# Side-chain swaps in a minibinder against flavodoxin

A tyrosine on a surface loop is the landmark of this site on flavodoxin, a small electron-transfer protein, here from Lactobacillaceae. A helical minibinder of 91 residues was modelled against that loop and its neighbours. All the structures and effects described here were predicted by computation, and none was tested at the bench.

Target sequence: MATAKIVFASMTGNNEEIAEIVQEGLEDAGVDVDVTEISQADASEFEDVDICIIATYTYGEANLPDEAQDFFEDLQTVDLTGKVYGCCGSGDTFYDNFCSAVDDFSKVFADNGAIQGAPNVKIDLAPETEDIEKLDQFTAQIVAKQKELG

Starting binder: GRREELERRFKEKMRRASAAAKRAQEEARAVLEGGGEEALEAAIEYAEELEDIVEEVFDDPELIGVASELQRDFLRDHAKRLAEIVEELRQ

Predicted structure:
């Protein structure tokens, strides 16, 4: 029985919805899921689960949400060896740094020993049908990777 | 309670605003790619929907009161961007 933690940062509600979509897909696959908003989250808790997921926004010229700064810093020192991770989120294709926060988190997970379960999913503004399909595939790939390793 | 209800209403408006902005930008892009008058009319309608949402939020002291500075900036920035794009496409 696998366990997962989803941490999300959301400004418009888009990433909260993204987190809910991923949560539903994981739960449908029998995974026990915790979902926490990033300002309330403790990065060390990723050590306690099998699957680690970030859903985060990127807005304007900033690379990370302000509320994600402490969590991102704390995550640098968490030992994630053997965990499966997935990173997703929304941004705005108007900006050159489209979804850079997703890539920044993905790098930290990989640097700290986690195994990527699926390619990062980057969504322009509000998720639509095509985006939901991508998130379902992302979730299924993460579950498959975890089963392969577990 | 009253604050939870305001936050729920505000979140709904932010989701609608984000969706309207996305649709307006897609239709505007279609105009530039030769989509013609129907794409332009759709872009205008979505941009106007965003402007309406912005007015609903900024004209309601209770709704604007639960918005963060970043959320207010999001609404203003997208409304301004889309108004400018639509103005250019009409020419």
């Amino acid at each position: 029985m696998a366990t997962a933690k989803i941490v999300f940062a959301s400004m418009t509600g888009n990433n909260e919805e993204i987190a809910e979509i991923v949560q539903e897909g994981l739960e449908d696959a029998g995974v026990d899921v915790d979902v926490t908003e990033i300002s309330q989250a403790d990065a060390s808790e990723f050590e306690d689960v099998d699957i680690c997921i970030i859903a985060t926004y990127t807005y304007g010229e900033a690379n990370l949400p302000d509320e994600a700064q402490d969590f991102f810093e704390d995550l640098q020192t968490v030992d994630l060896t053997g965990k499966v991770y997935g990173c997703c989120g929304s941004g705005d294709t108007f900006y050159d740094n489209f979804c850079s926060a997703v890539d920044d988190f993905s790098k930290v997970f990989a640097d700290n020993g986690a195994i990527q379960g699926a390619p990062n999913v980057k969504i322009d503004l509000a998720p639509e049908t095509e985006d939901i399909e991508k998130l379902d595939q992302f979730t299924a790939q993460i579950v498959a990777k975890q089963k392969e390793l577990g | 309670g009253r604050r939870e209800e305001l936050e729920r209403r505000f979140k709904e408006k932010m989701r609608r605003a984000s969706a309207a902005a996305k649709r307006a930008q897609e239709e505007a892009r279609a105009v530039l790619e030769g989509g013609g008058e129907e794409a332009l009319e759709a872009a205008i309608e979505y941009a106007e929907e965003l402007e309406d949402i912005v007015e609903e939020v900024f004209d309601d002291p209770e709704l604007i009161g639960v918005a963060s500075e970043l959320q207010r900036d999001f609404l203003r920035d997208h409304a301004k961007r889309l108004a400018e794009i639509v103005e250019e496409l009409r020419q």

The binder's helix 1 ran from the target's Thr12 to an acidic stretch between Asp124 and Asp131, while helix 4 covered the target's Met11, Tyr59 and Asp92. Each variant was made from, and compared with, the parent sequence, meaning the best design up to that point.

## K22R+R81W

The binder's Lys22, on helix 1, hydrogen-bonded to the backbone of target Asp124 and Ala126 and formed a salt bridge with Asp131. Its Arg81, on helix 4, paired with target Asp92 and leaned against Phe94. The interface after K22R+R81W was predicted to be less stable, so the parent sequence stayed.

No reliable bound arrangement emerged. Arginine may have fitted the lysine's niche poorly, and tryptophan cannot form a salt bridge, but the two effects could not be separated.

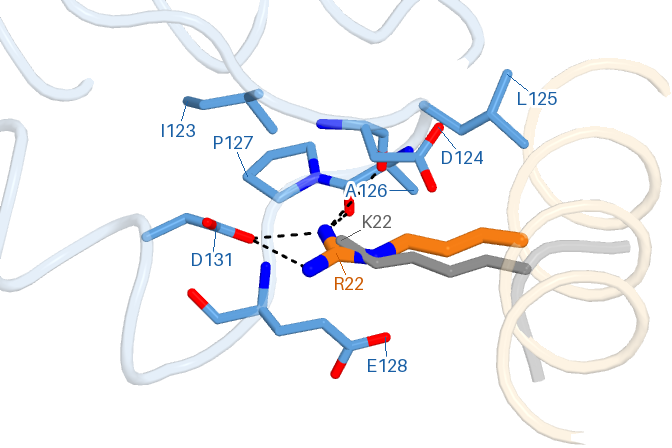
K22R near target Asp124, Ala126, Glu128 and Asp131, with the old side chain gray, the new one orange and target residues blue. In every panel, a dashed line is a polar contact in that particular model; the discussion ignores those that don't recur across predictions.

## K22L+D73S

This variant changed the same lysine along with binder Asp73, on helix 4, which only grazed target Tyr59. K22L+D73S rendered the modelled binder less sticky toward the target and was dropped.

Its position on flavodoxin was uncertain. Leucine has neither a charge nor a side-chain hydrogen-bond donor, which is a likely cost, although D73S may have contributed.

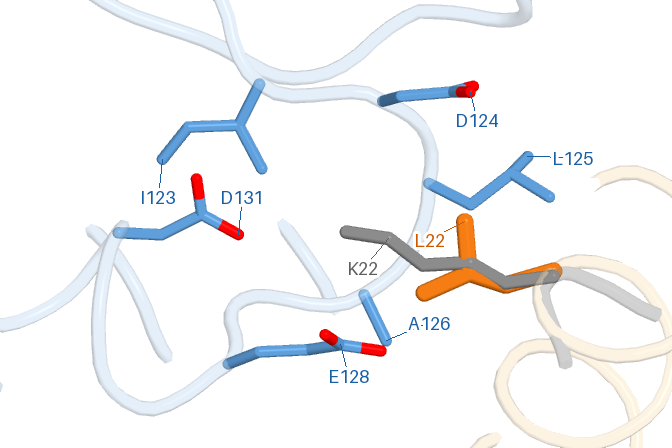
K22L beside target Asp124, Leu125, Ala126, Glu128 and Asp131.

## M14S+E26R

On binder helix 1, Met14 rested against target Thr12, and Glu26 sat near the likewise negative target Glu128. The binder with M14S+E26R was predicted to outbind the parent sequence, and both swaps were carried forward.

Ser14 still touched Thr12, while Arg26 formed a salt bridge with Glu128. Turning repulsion into attraction plausibly helped, as might having less bulk against Thr12, but this comparison could not divide the credit.

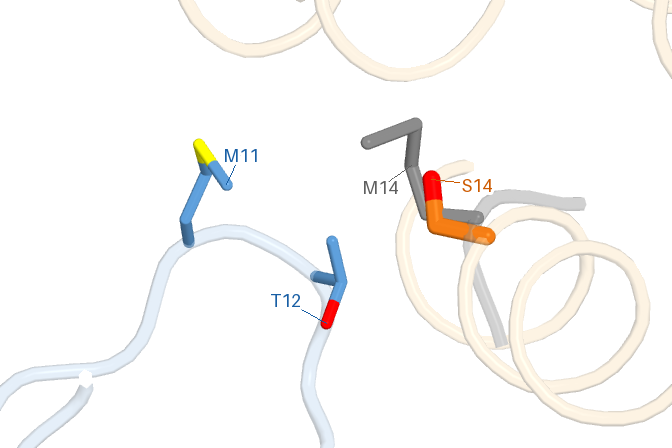
M14S next to target Met11 and Thr12.

## S18R

Binder Ser18, on helix 1, hydrogen-bonded to target Asn14 and the backbone of Ala126. Introduced into this binder, S18R was a large setback for predicted binding and was not kept.

The variant could not be placed with confidence. Serine had bridged two segments of the target, and a long, charged arginine probably could not be accommodated between them.

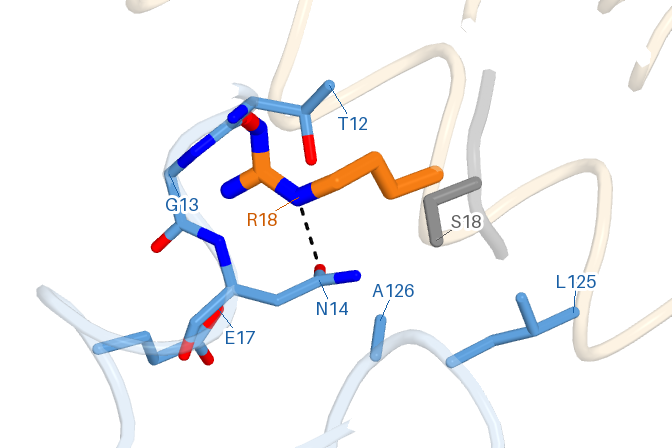
S18R among target Thr12, Asn14, Glu17, Leu125 and Ala126.

## R26Q+F74Y

Binder Arg26 paired with target Glu128, and Phe74, on binder helix 4, nestled against target Met11, Thr12 and Tyr59. The computed interface after R26Q+F74Y was far less stable, leaving the parent sequence in place.

There were no dependable contacts to inspect. Glutamine gave up the positive charge, and tyrosine may have pushed a hydroxyl into a largely nonpolar contact. Either could account for the loss.

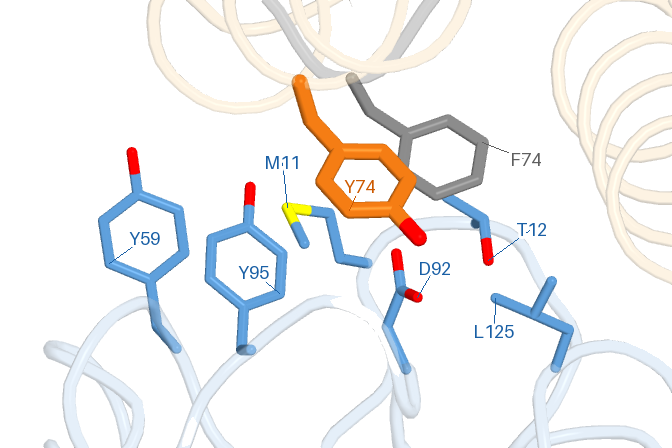
F74Y with target Met11, Thr12, Tyr59, Asp92, Tyr95 and Leu125.

## K22V

In the parent sequence, binder Lys22 now formed salt bridges with target Glu128 and Asp131, in addition to its hydrogen bonds to the loop backbone. K22V made the binder much less sticky in the prediction and was discarded.

No convincing complex formed. This swap isolated the lysine, suggesting that its reach and charged tip mattered, since a short, branched valine offers neither.

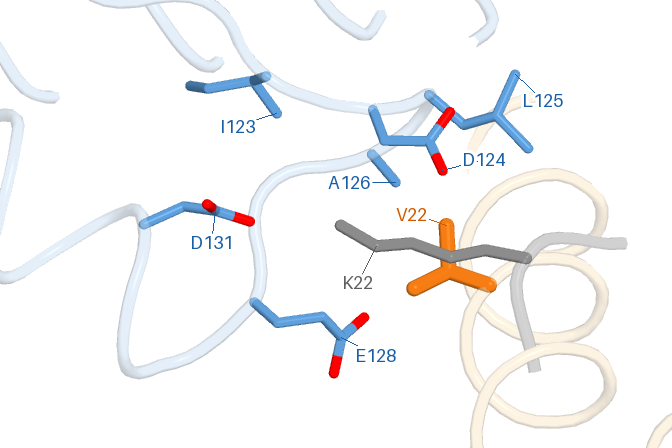
K22V facing target Asp124, Ala126, Glu128 and Asp131.

## S18I

Here isoleucine replaced binder Ser18, the hydrogen-bonding partner of target Asn14 and Ala126. The binder with S18I was expected to outbind the parent sequence and took its place.

Ile18 lay against target Leu125. Elsewhere, binder Arg15 gained contact with target Asn14, and binder Arg23 lost its salt bridge to target Glu128. Nonpolar packing apparently made up for the missing polar contacts, with isoleucine compact enough to fit where arginine had not.

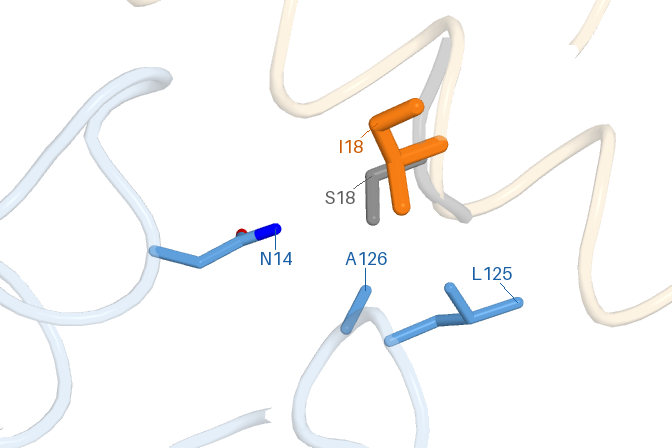
S18I alongside target Asn14, Leu125 and Ala126.

## S14M

Binder Ser14, which touched target Thr12, was returned to methionine. In this background, S14M was a major setback for computed binding, so serine stayed.

The variant had no well-defined placement. Because binder Arg26 was unchanged, the result suggested that a small residue at position 14 had value in itself. Methionine had fitted in the starting design, so crowding by the binder's own Ile18, a helical turn away, may have increased the penalty.

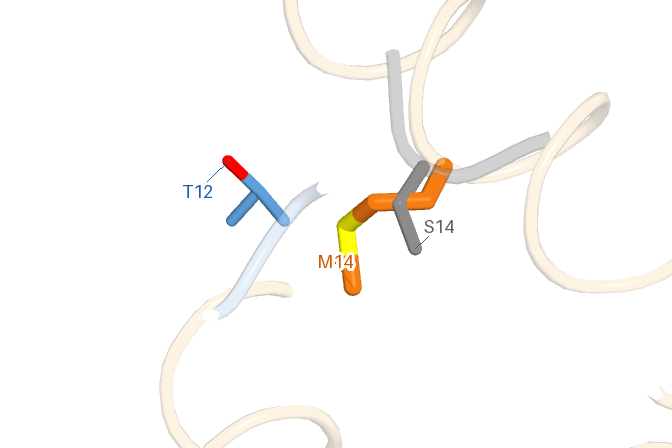
S14M beside target Thr12.

## K22H

Binder Lys22 still held the backbone of target Asp124 and Ala126 and paired with Glu128 and Asp131. After K22H, the interface was predicted to be much less stable, and the lysine was retained.

The bound geometry was unresolved. Histidine can form hydrogen bonds, but it is shorter and mostly neutral, so polarity alone seemed insufficient for this acidic niche.

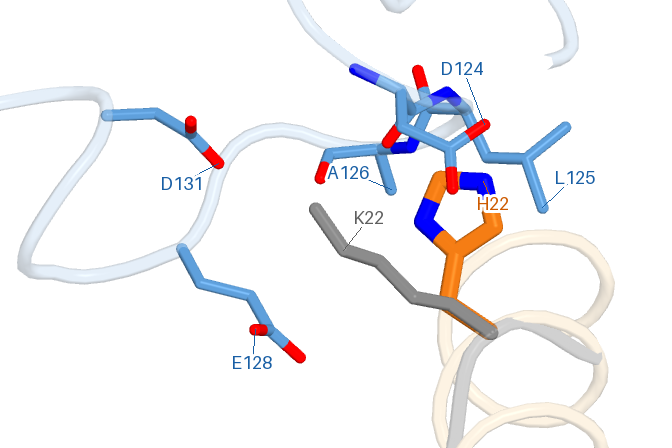
K22H laid onto the parent sequence's pose, near target Asp124, Ala126, Glu128 and Asp131.

## R15N

Arg15, on binder helix 1, lay across target Gly13 and Asn14. R15N left the modelled binder far less sticky and was set aside.

Asn15 made a hydrogen bond to target Glu17, but no longer covered Gly13 and Asn14, and binder Lys11 also lost contact with Gly13. The new bond evidently did not repay the packing that the long arginine had provided.

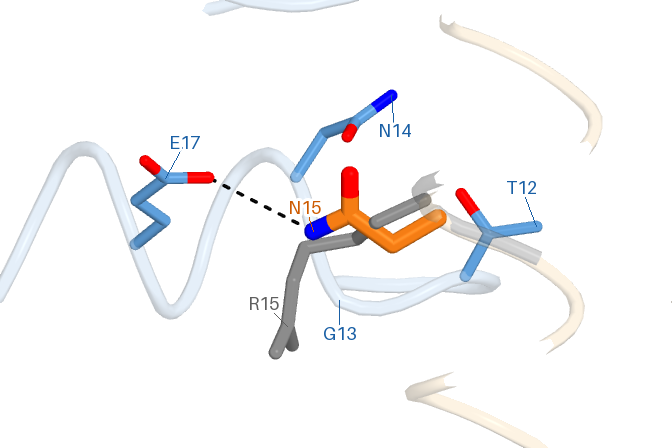
R15N with target Thr12, Gly13, Asn14 and Glu17.

## K11F

Lys11, on binder helix 1, ran along target Thr12 and Gly13 and formed a salt bridge with Glu16. The binder with K11F was predicted to underperform the parent sequence, which was kept.

Phe11 preserved the contacts with Thr12 and Gly13 but could not pair with Glu16. Losing that charge interaction was the likeliest cause.

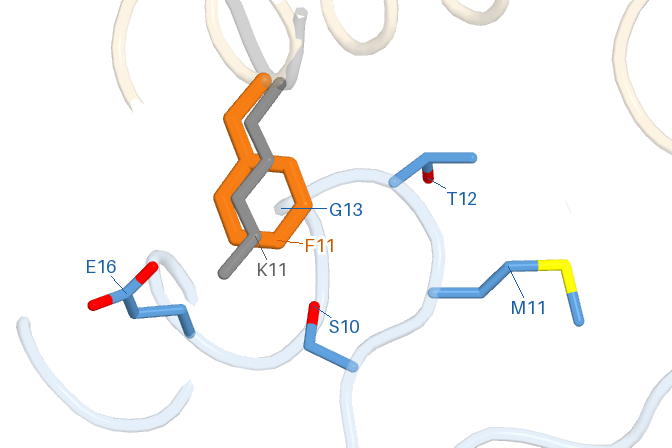
K11F near target Met11, Thr12, Gly13 and Glu16.

## A21S

Ala21, on binder helix 1, had no consistent contact with flavodoxin. Introduced into this binder, A21S was an improvement for predicted binding and joined the parent sequence.

Ser21 made no lasting contact either, although binder Ile18 now also touched target Ala126. A subtle shift in the helix was possible, but the contacts did not clearly explain the gain.

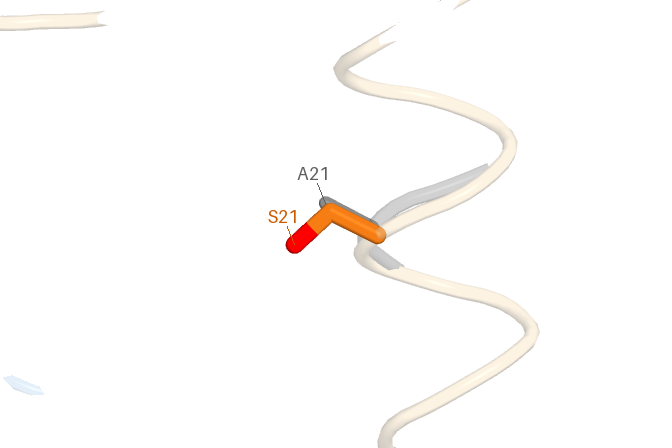
A21S on the binder, with no target residue close enough to be drawn.

## I18S+R90L

Binder Ile18 sat against target Thr12, Leu125 and Ala126, while Arg90, at the end of binder helix 4, had no regular partner on the target. The modelled interface after I18S+R90L was more stable, and both swaps were kept.

Ser18 regained its hydrogen bonds to target Asn14 and Ala126, and Leu90 stayed out of the interface. Binder Lys22 again touched target Asp124, binder Arg23 recovered its salt bridge to Glu128, and binder Asp73 gained a backbone hydrogen bond to Tyr59. Since isoleucine had earlier beaten serine, this did not establish serine as superior. Leu90, or the presence of Ser21, may have tipped the balance.

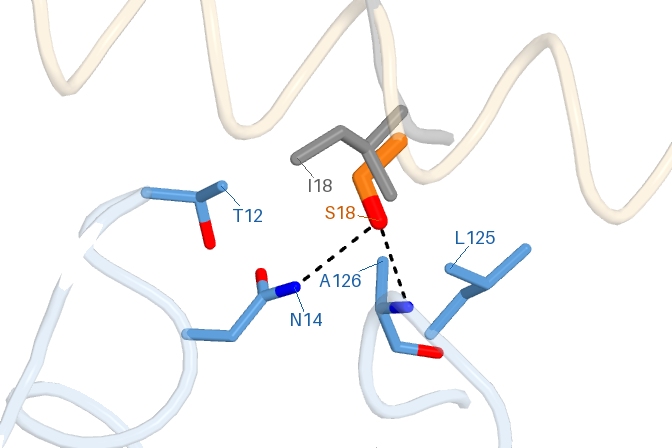
I18S among target Thr12, Asn14, Leu125 and Ala126.

## K22E+R26M

Binder Lys22 and Arg26 both paired with target Glu128, and the lysine also held Asp131 and the loop backbone. K22E+R26M was computed to render the binder far less sticky and was not adopted.

No trustworthy complex was obtained. Placing a negative charge among the target's acids while removing a nearby positive one probably turned attraction into repulsion, though each swap's share was unknown.

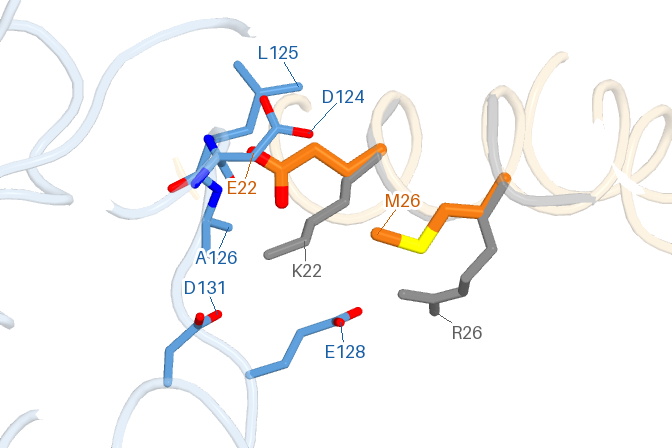
K22E+R26M laid onto the parent sequence's pose, facing target Asp124, Ala126, Glu128 and Asp131.

## H78F

His78, on binder helix 4, hydrogen-bonded to target Asp92 and touched Leu125. The binder with H78F was predicted to fall far short of the parent sequence, so histidine remained.

Its placement was too uncertain to interpret. Phenylalanine kept a flat ring but lacked a hydrogen-bond donor, plausibly leaving Asp92 covered and without that partner.

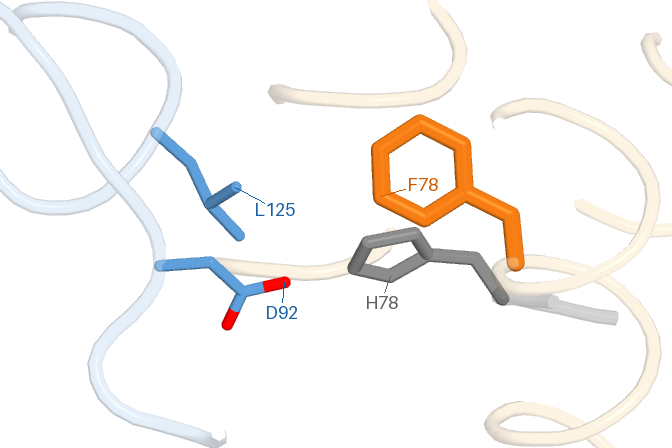
H78F next to target Asp92 and Leu125.

## What this target wants from a binder

The best design overall carried M14S+A21S+E26R+R90L. It was predicted to bind far better than the start, with a confidently modelled interface.

Final binder: GRREELERRFKEKSRRASAASKRAQREARAVLEGGGEEALEAAIEYAEELEDIVEEVFDDPELIGVASELQRDFLRDHAKRLAEIVEELLQ

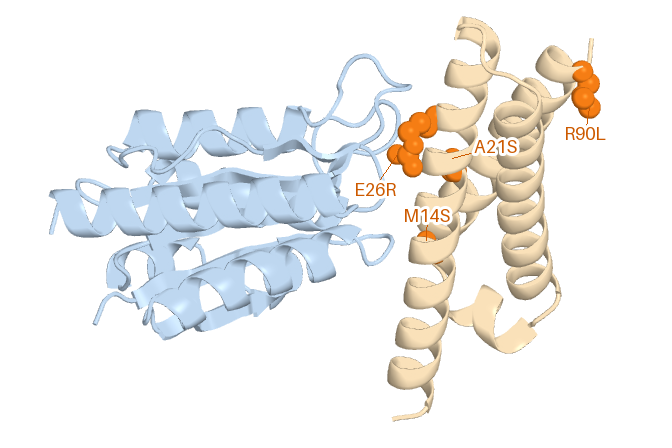
The whole final complex, with the target pale blue, the binder pale orange and the side chains that differ from the start as orange spheres.

On binder helix 1, the predictions favored long, positive side chains: Lys22 for the target's loop backbone and Asp131, Arg23 and Arg26 for Glu128, Lys11 for Glu16, and Arg15 to cover Gly13. They preferred a small serine at binder position 14 and accepted serine or isoleucine at 18. Binder Ser21 and Leu90 accompanied gains without a clear role at the interface.

On helix 4, the favored design set nonpolar Leu70 and Phe74 against target Met11 and Tyr59, with the hydrogen-bonding His78 and positive Arg81 facing target Asp92. Of these, only His78 was swapped alone. The predictions argued against any of the tested replacements for binder Lys22, acids facing target Glu128, methionine at binder position 14, arginine at 18, a shorter side chain at 15, and nonpolar rings in place of residues that paired with the target's carboxylates.